Client: The target is 1,4-dihydroxy-6-naphthoate synthase from Paenibacillus: MPHHNLNLFCKIYLDTDLDRAIVLSDISRAIGGQPGPYSSLVHGICDLDVIRNDDFNEQKRKVLPDGFLFSKYLIEIEPSKGIRTETYITTISRLLERLWERGYKAVASCDFEELLLNKGGYNQLQE

The starting minibinder is: GIRRLLKEKLAAEKNQEKRDILAEIAAAIKERHPGNKILQAKIDGIQAELAAVSLSDTYGLSRIHARLKLQFEQAQ

Consultant: Every structure and binding outcome here is a computer prediction rather than a measurement.

Client: Is p.Arg63His, in the binder's fourth helix, a neutral change as far as binding goes?

Consultant: No, it's predicted to be detrimental, so the start remains the incumbent, our best design so far. Arg63 rests on target Phe68 and Val107, hydrogen-bonds to the backbone of Ala108 and Lys119, and forms a salt bridge with Glu113. Histidine manages only a hydrogen bond to target Glu113 and contact with Tyr122, probably lacking the necessary reach and charge.

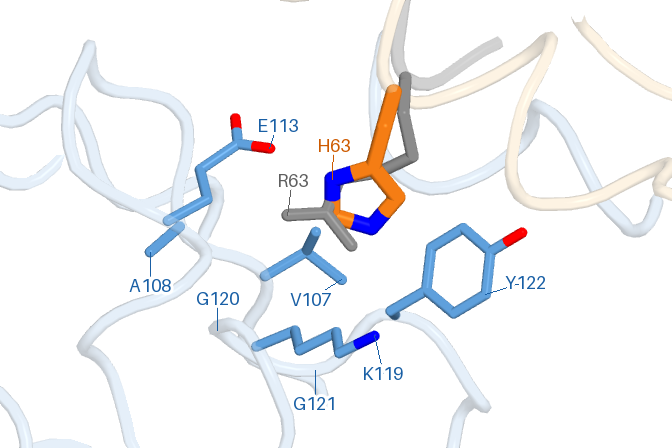
Binder p.Arg63His, old side chain gray and new orange, with target residues including Val107, Glu113 and Tyr122 in blue. Here and below, any dashes link polar atoms that lie close in one sampled model; the text goes by what most predictions agree on, which may be fewer bonds.

Client: Are p.Leu70Tyr, p.Gln71Ile and p.Glu73Gln, together in helix 4, bad news for binding?

Consultant: Yes, predicted binding suffers badly. In the incumbent, Leu70 lies against target Phe9 and Cys110, Gln71 hydrogen-bonds to target Asp111, and Glu73 pairs with target Lys11. The variant can't be placed reliably, and this step doesn't isolate a culprit.

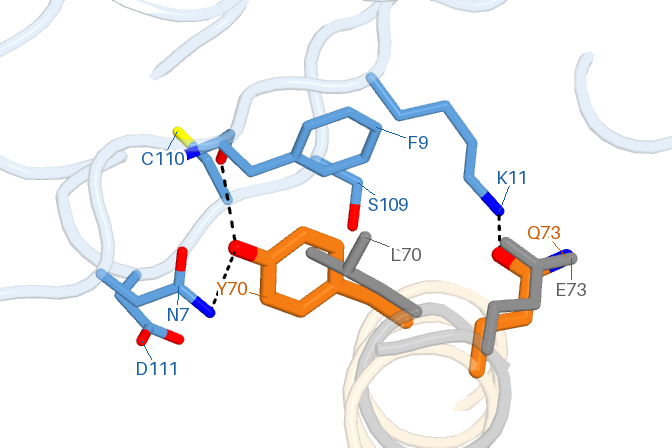
Binder p.Leu70Tyr and p.Glu73Gln near target Phe9, Lys11 and Cys110.

Client: Statement: p.Ser62Leu, in helix 4, would impair recognition of the target. True?

Consultant: True, modelled recognition is severely impaired. Ser62 sits against target Asp66 and Phe68. Leucine reaches target Pro65 too, but binder Arg63 trades its packing on target Phe68 and Val107 for Glu113 and Tyr122, and binder Lys18 loses its salt bridge to target Asp66. The added bulk probably displaces its neighbours.

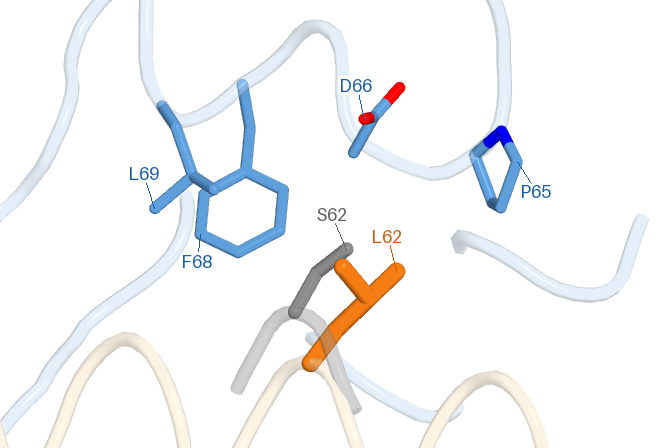
Binder p.Ser62Leu beside target Pro65, Asp66 and Phe68.

Client: Is p.Arg67His, in helix 4, a neutral change for binding?

Consultant: No, it's expected to be very detrimental. Arg67 leans on target Glu113 and forms a salt bridge with it, while the histidine variant has no dependable bound structure. A long, positive side chain seems better suited to this acidic patch.

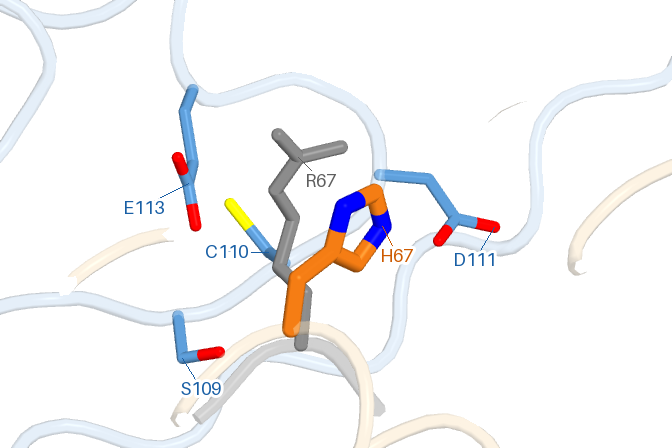
Binder p.Arg67His, overlaid on the incumbent's pose, near target Asp111 and Glu113.

Client: Real talk, is combining p.Lys42Tyr in helix 3 with p.Tyr59Gly and p.Arg67Ala in helix 4 bad news?

Consultant: Yes, predicted binding suffers greatly, and no clear binding arrangement emerges. The combination removes the positive charges facing target Asp111 and Glu113, along with the ring covering target Pro65 and Phe68. Glycine may also loosen the helix, but these effects can't be separated.

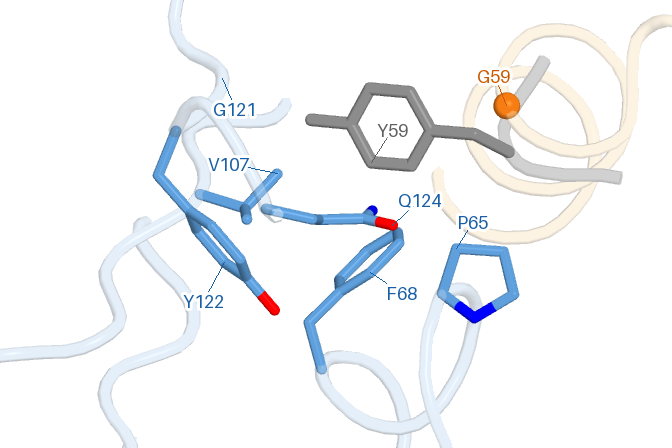
Binder p.Tyr59Gly, overlaid on the incumbent's pose, near target Pro65 and Phe68.

Client: Statement: p.Lys42Ser with helix 4's p.Ala66Thr and p.Leu70Ala would impair recognition. True?

Consultant: True, computed recognition falls sharply, leaving the new contacts uncertain. Binder Ala66 nestles against target Tyr13 and Phe68, its backbone hydrogen-bonded to target Ser109, so branched threonine might crowd it. The salt bridge from binder Lys42 and the bulk of Leu70 go too, so blame stays unassigned.

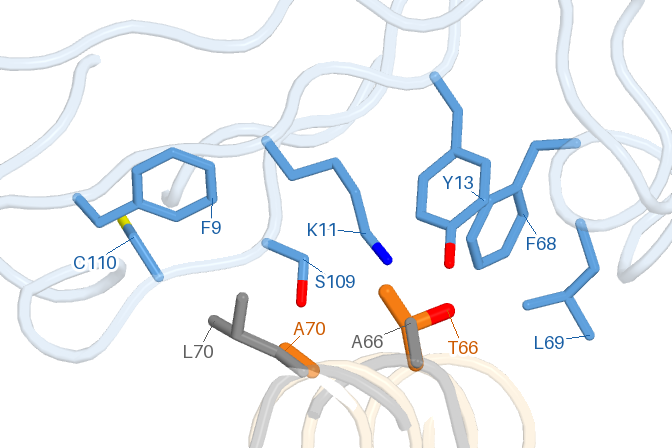
Binder p.Ala66Thr and p.Leu70Ala, overlaid on the incumbent's pose, near target Phe9, Tyr13 and Ser109.

Client: Is p.Arg63Thr a neutral change?

Consultant: No, it's predicted to be highly detrimental, with no trustworthy placement of the binder. Short, uncharged threonine presumably can't span from target Phe68 to Glu113 and the nearby backbone as arginine does, which agrees with the histidine result.

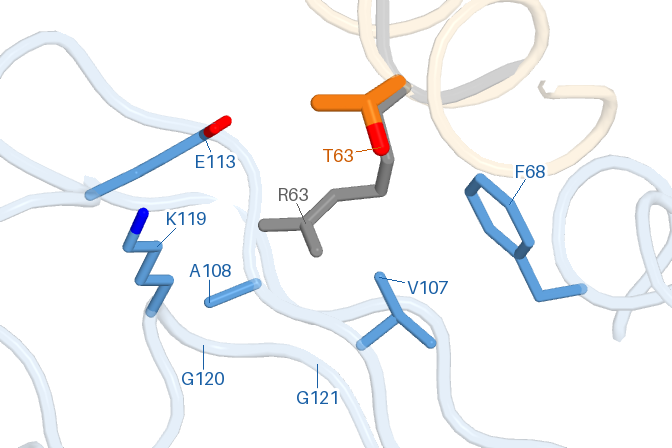
Binder p.Arg63Thr, overlaid on the incumbent's pose, near target Phe68, Ala108 and Glu113.

Client: Is p.Lys42Gly alone bad news for binding?

Consultant: No, it's neutral news: expected binding hardly moves, and the incumbent stays. Glycine gives up helix 3's salt bridge to target Asp111 and makes no lasting contact, so that pairing looks dispensable. Binder Arg67 also loses its bridge to target Glu113, suggesting that arginine's value goes beyond that one interaction.

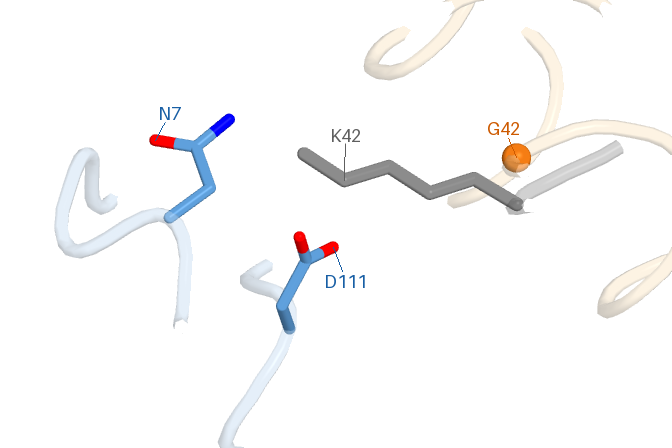
Binder p.Lys42Gly with target Asn7 and Asp111.

Client: Statement: p.Lys69Trp, in helix 4, would impair recognition. True?

Consultant: Not true; predicted recognition stays roughly steady, and the mutation isn't kept. Lysine's salt bridge to target Asp55 gives way to a ring that only grazes target Lys11 and Tyr13. Apparently neither arrangement has a clear advantage.

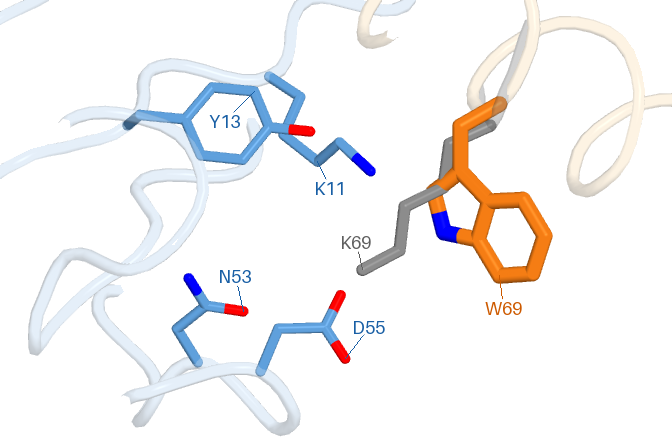
Binder p.Lys69Trp with target Lys11, Tyr13 and Asp55.

Client: Is p.Leu70Ala by itself neutral as far as binding goes?

Consultant: No, it's severely detrimental to modelled binding, and the binder finds no convincing position. Leucine supplies a hydrophobic surface against target Phe9 and Cys110 that alanine's methyl group probably can't replace. This mutation could suffice to explain the earlier triple containing it, so p.Ala66Thr remains unjudged.

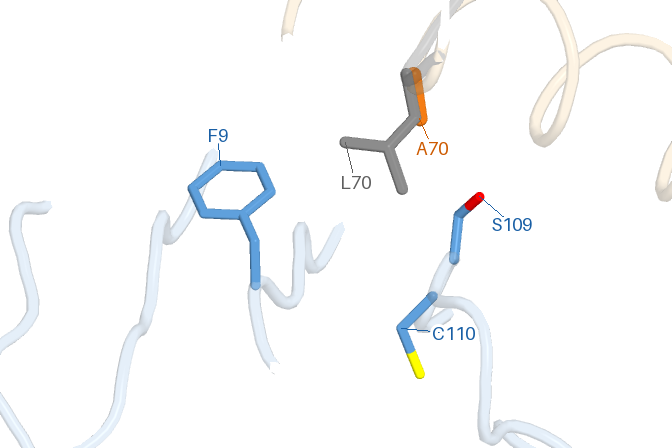
Binder p.Leu70Ala with target Phe9, Ser109 and Cys110.

Client: Real talk, is p.Glu73Asp, in helix 4, bad news?

Consultant: No, it's predicted to be essentially neutral, so the incumbent keeps glutamate. Aspartate is shorter but still negative, and it preserves the salt bridge to target Lys11, which likely explains the tolerance.

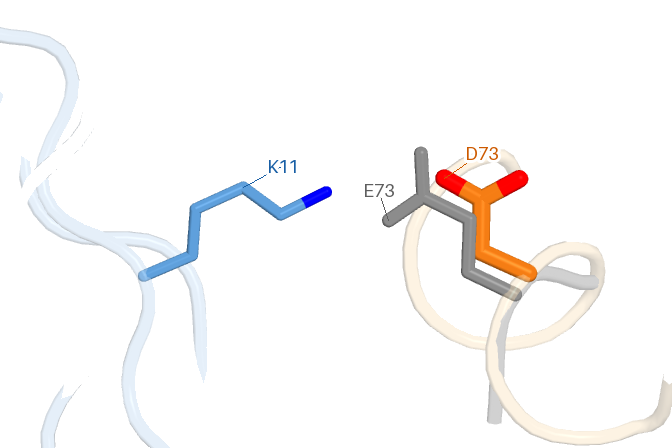
Binder p.Glu73Asp with target Lys11.

Client: Statement: p.Lys42Asn, p.Arg63His and p.Glu73Trp together would impair recognition. True?

Consultant: True, computed recognition is heavily impaired, and the complex is too uncertain to read. The original side chains form salt bridges with target Asp111, Glu113 and Lys11, respectively. Since p.Arg63His alone does less harm, the other mutations probably add to the loss, singly or jointly.

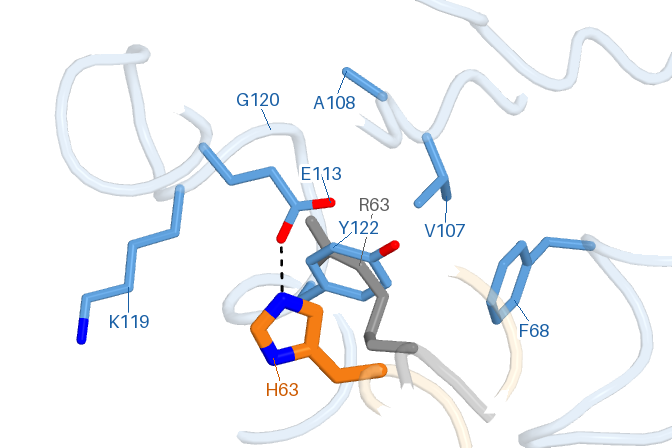
Binder p.Arg63His with target Phe68, Glu113 and Tyr122.

Client: Is p.Ser62Ala a neutral change?

Consultant: No, it's predicted to be highly beneficial, and this variant becomes the incumbent. Alanine keeps serine's contacts with target Asp66 and Phe68 and adds Leu69. Binder Thr58 gains target Asp66, although binder Ala66 loses target Phe68. Given the leucine result, this looks like a tight site suited to a small nonpolar group, and alanine's preference for helices may help too.

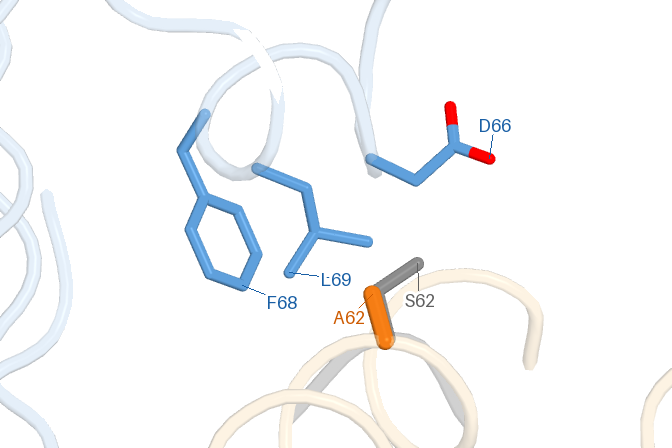
Binder p.Ser62Ala with target Asp66, Phe68 and Leu69.

Client: With Ala62 carried forward, is p.Gln74Arg, near the end of helix 4, bad news?

Consultant: No, modelled binding is about the same, and the incumbent holds. Arginine drops glutamine's hydrogen bond to target Asn7 but still lies against target Phe9, so that hydrogen bond appears optional.

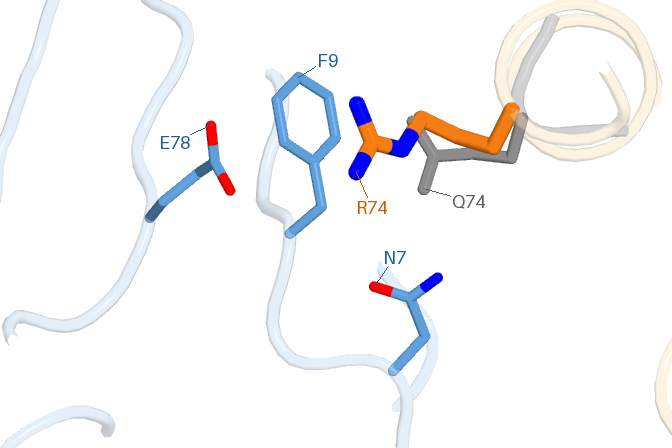
Binder p.Gln74Arg with target Asn7, Phe9 and Glu78.

Client: Statement: p.His33Phe, in a binder loop, would impair recognition. True?

Consultant: True, predicted recognition is impaired. Neither residue touches the target consistently. Elsewhere, binder Thr58 loses target Asp66 and binder Ala62 loses target Leu69, while binder Ala66 regains target Phe68. The contacts don't explain how the loop would cause this.

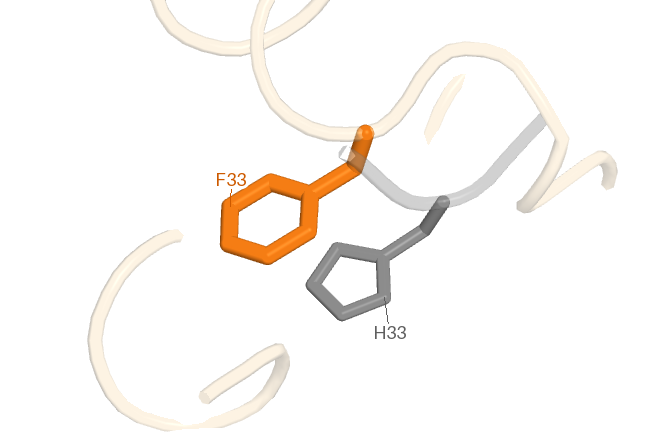
Binder p.His33Phe, with no target residue near enough to draw.

Client: Are p.Ile38Val in helix 3, p.Ser54Asn in a loop and p.Thr58Ser in helix 4 neutral together?

Consultant: No, they're detrimental to computed binding. Binder positions 38 and 54 make no stable target contact before or after. Ser58 keeps target Pro65 but loses Asp66, and binder Ala62 parts from target Leu69. Threonine's methyl group may support that packing, though its effect isn't isolated.

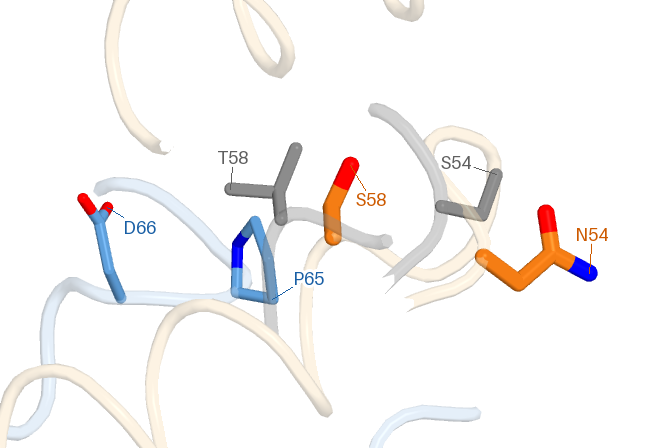
Binder p.Thr58Ser and p.Ser54Asn with target Pro65 and Asp66.

Client: Is the helix 4 combination of p.Arg63Lys, p.Arg67Phe and p.Gln74Met bad news?

Consultant: Yes, predicted binding drops steeply, with no reliable complex. Both arginines facing target Glu113 go, as does the amide that bonds to target Asn7. Lysine keeps the charge but lacks arginine's broad hydrogen-bonding head, and phenylalanine has neither. Those are plausible causes, but their shares are unknown.

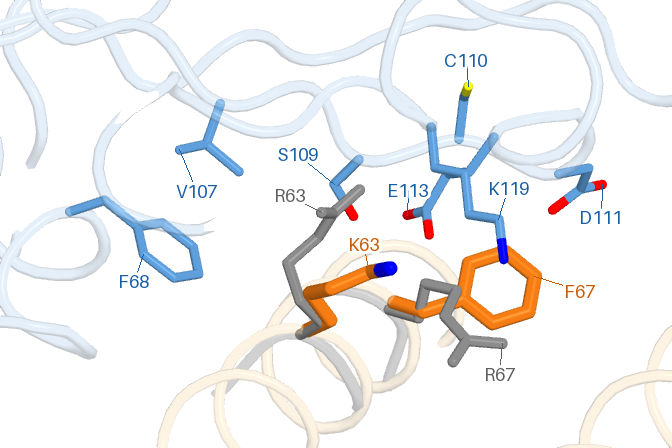
Binder p.Arg63Lys and p.Arg67Phe, overlaid on the incumbent's pose, near target Phe68, Asp111 and Glu113.

Client: Statement: p.Arg19His in helix 2, p.Ile46Leu in helix 3 and p.His65Tyr in helix 4 would together impair recognition. True?

Consultant: Not true; predicted recognition improves greatly, and all three enter the incumbent. Binder positions 19 and 46 have no persistent target contact either way, and Tyr65 rests on target Leu69 as histidine does. The new contacts come from binder Leu10 in helix 1, which meets target Asp55 and Leu69 and makes a backbone hydrogen bond to target Lys60. The helices may settle differently, but no single mutation can take the credit.

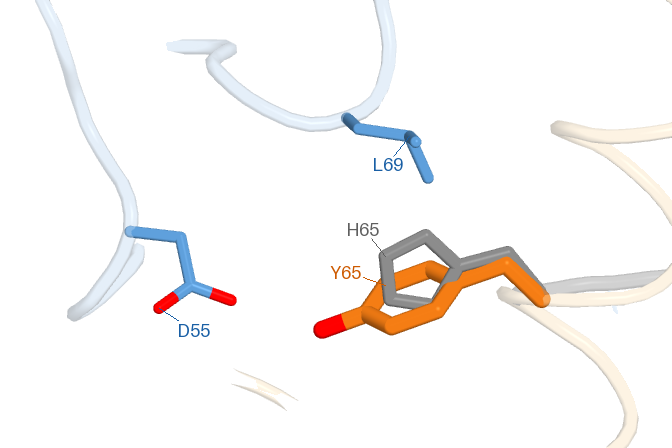
Binder p.His65Tyr with target Asp55 and Leu69.

Client: Is p.His33Phe a neutral change on this incumbent?

Consultant: Yes, it's about neutral for modelled binding, and histidine is retained. The loop position again makes no sustained target contact. The mutation's earlier cost seems to depend on the surrounding sequence.

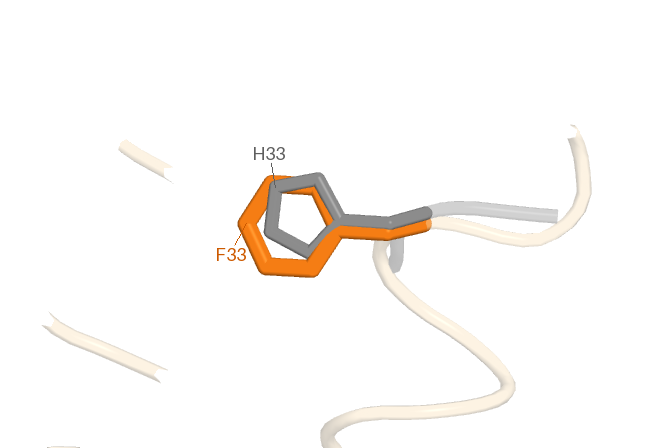
Binder p.His33Phe, with no target residue within drawing range.

Client: Which design ranks best overall?

Consultant: The one carrying p.Arg19His, p.Ile46Leu, p.Ser62Ala and p.His65Tyr, predicted to bind far better than the start: GIRRLLKEKLAAEKNQEKHDILAEIAAAIKERHPGNKILQAKIDGLQAELAAVSLSDTYGLARIYARLKLQFEQAQ

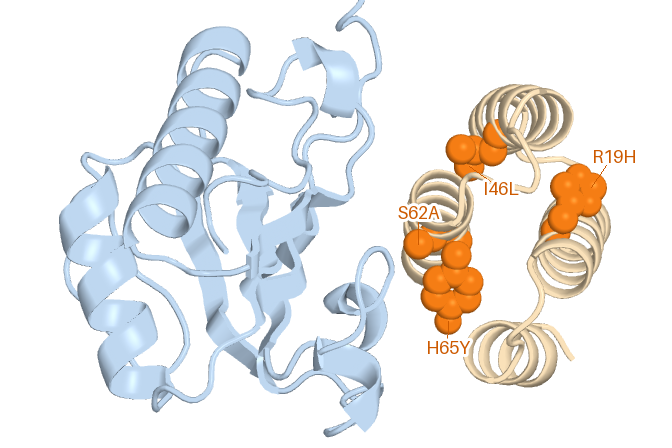
The whole final complex, target pale blue and binder pale orange, with side chains that differ from the start as orange spheres.

Client: What does this target want from a binder?

Consultant: The predictions favor an interface carried by binder helix 4. They favor arginine at 63, reaching target Phe68, Glu113 and nearby backbone; arginine at 67, which in the best design pairs with target Asp111 and Glu113; and hydrophobic leucine at 70 against target Phe9. At 62 they favor small, nonpolar alanine beside target Phe68 and Leu69.

Binder Thr58, Tyr59 and Ala66 add packing, though none is tested alone. His19, Leu46 and Tyr65 are favored as a set, with binder Leu10 joining the interface. Binder positions 42, 69, 73 and 74 tolerate the single mutations tried. The predictions argue against replacing either central arginine, shrinking Leu70 or putting bulk at 62.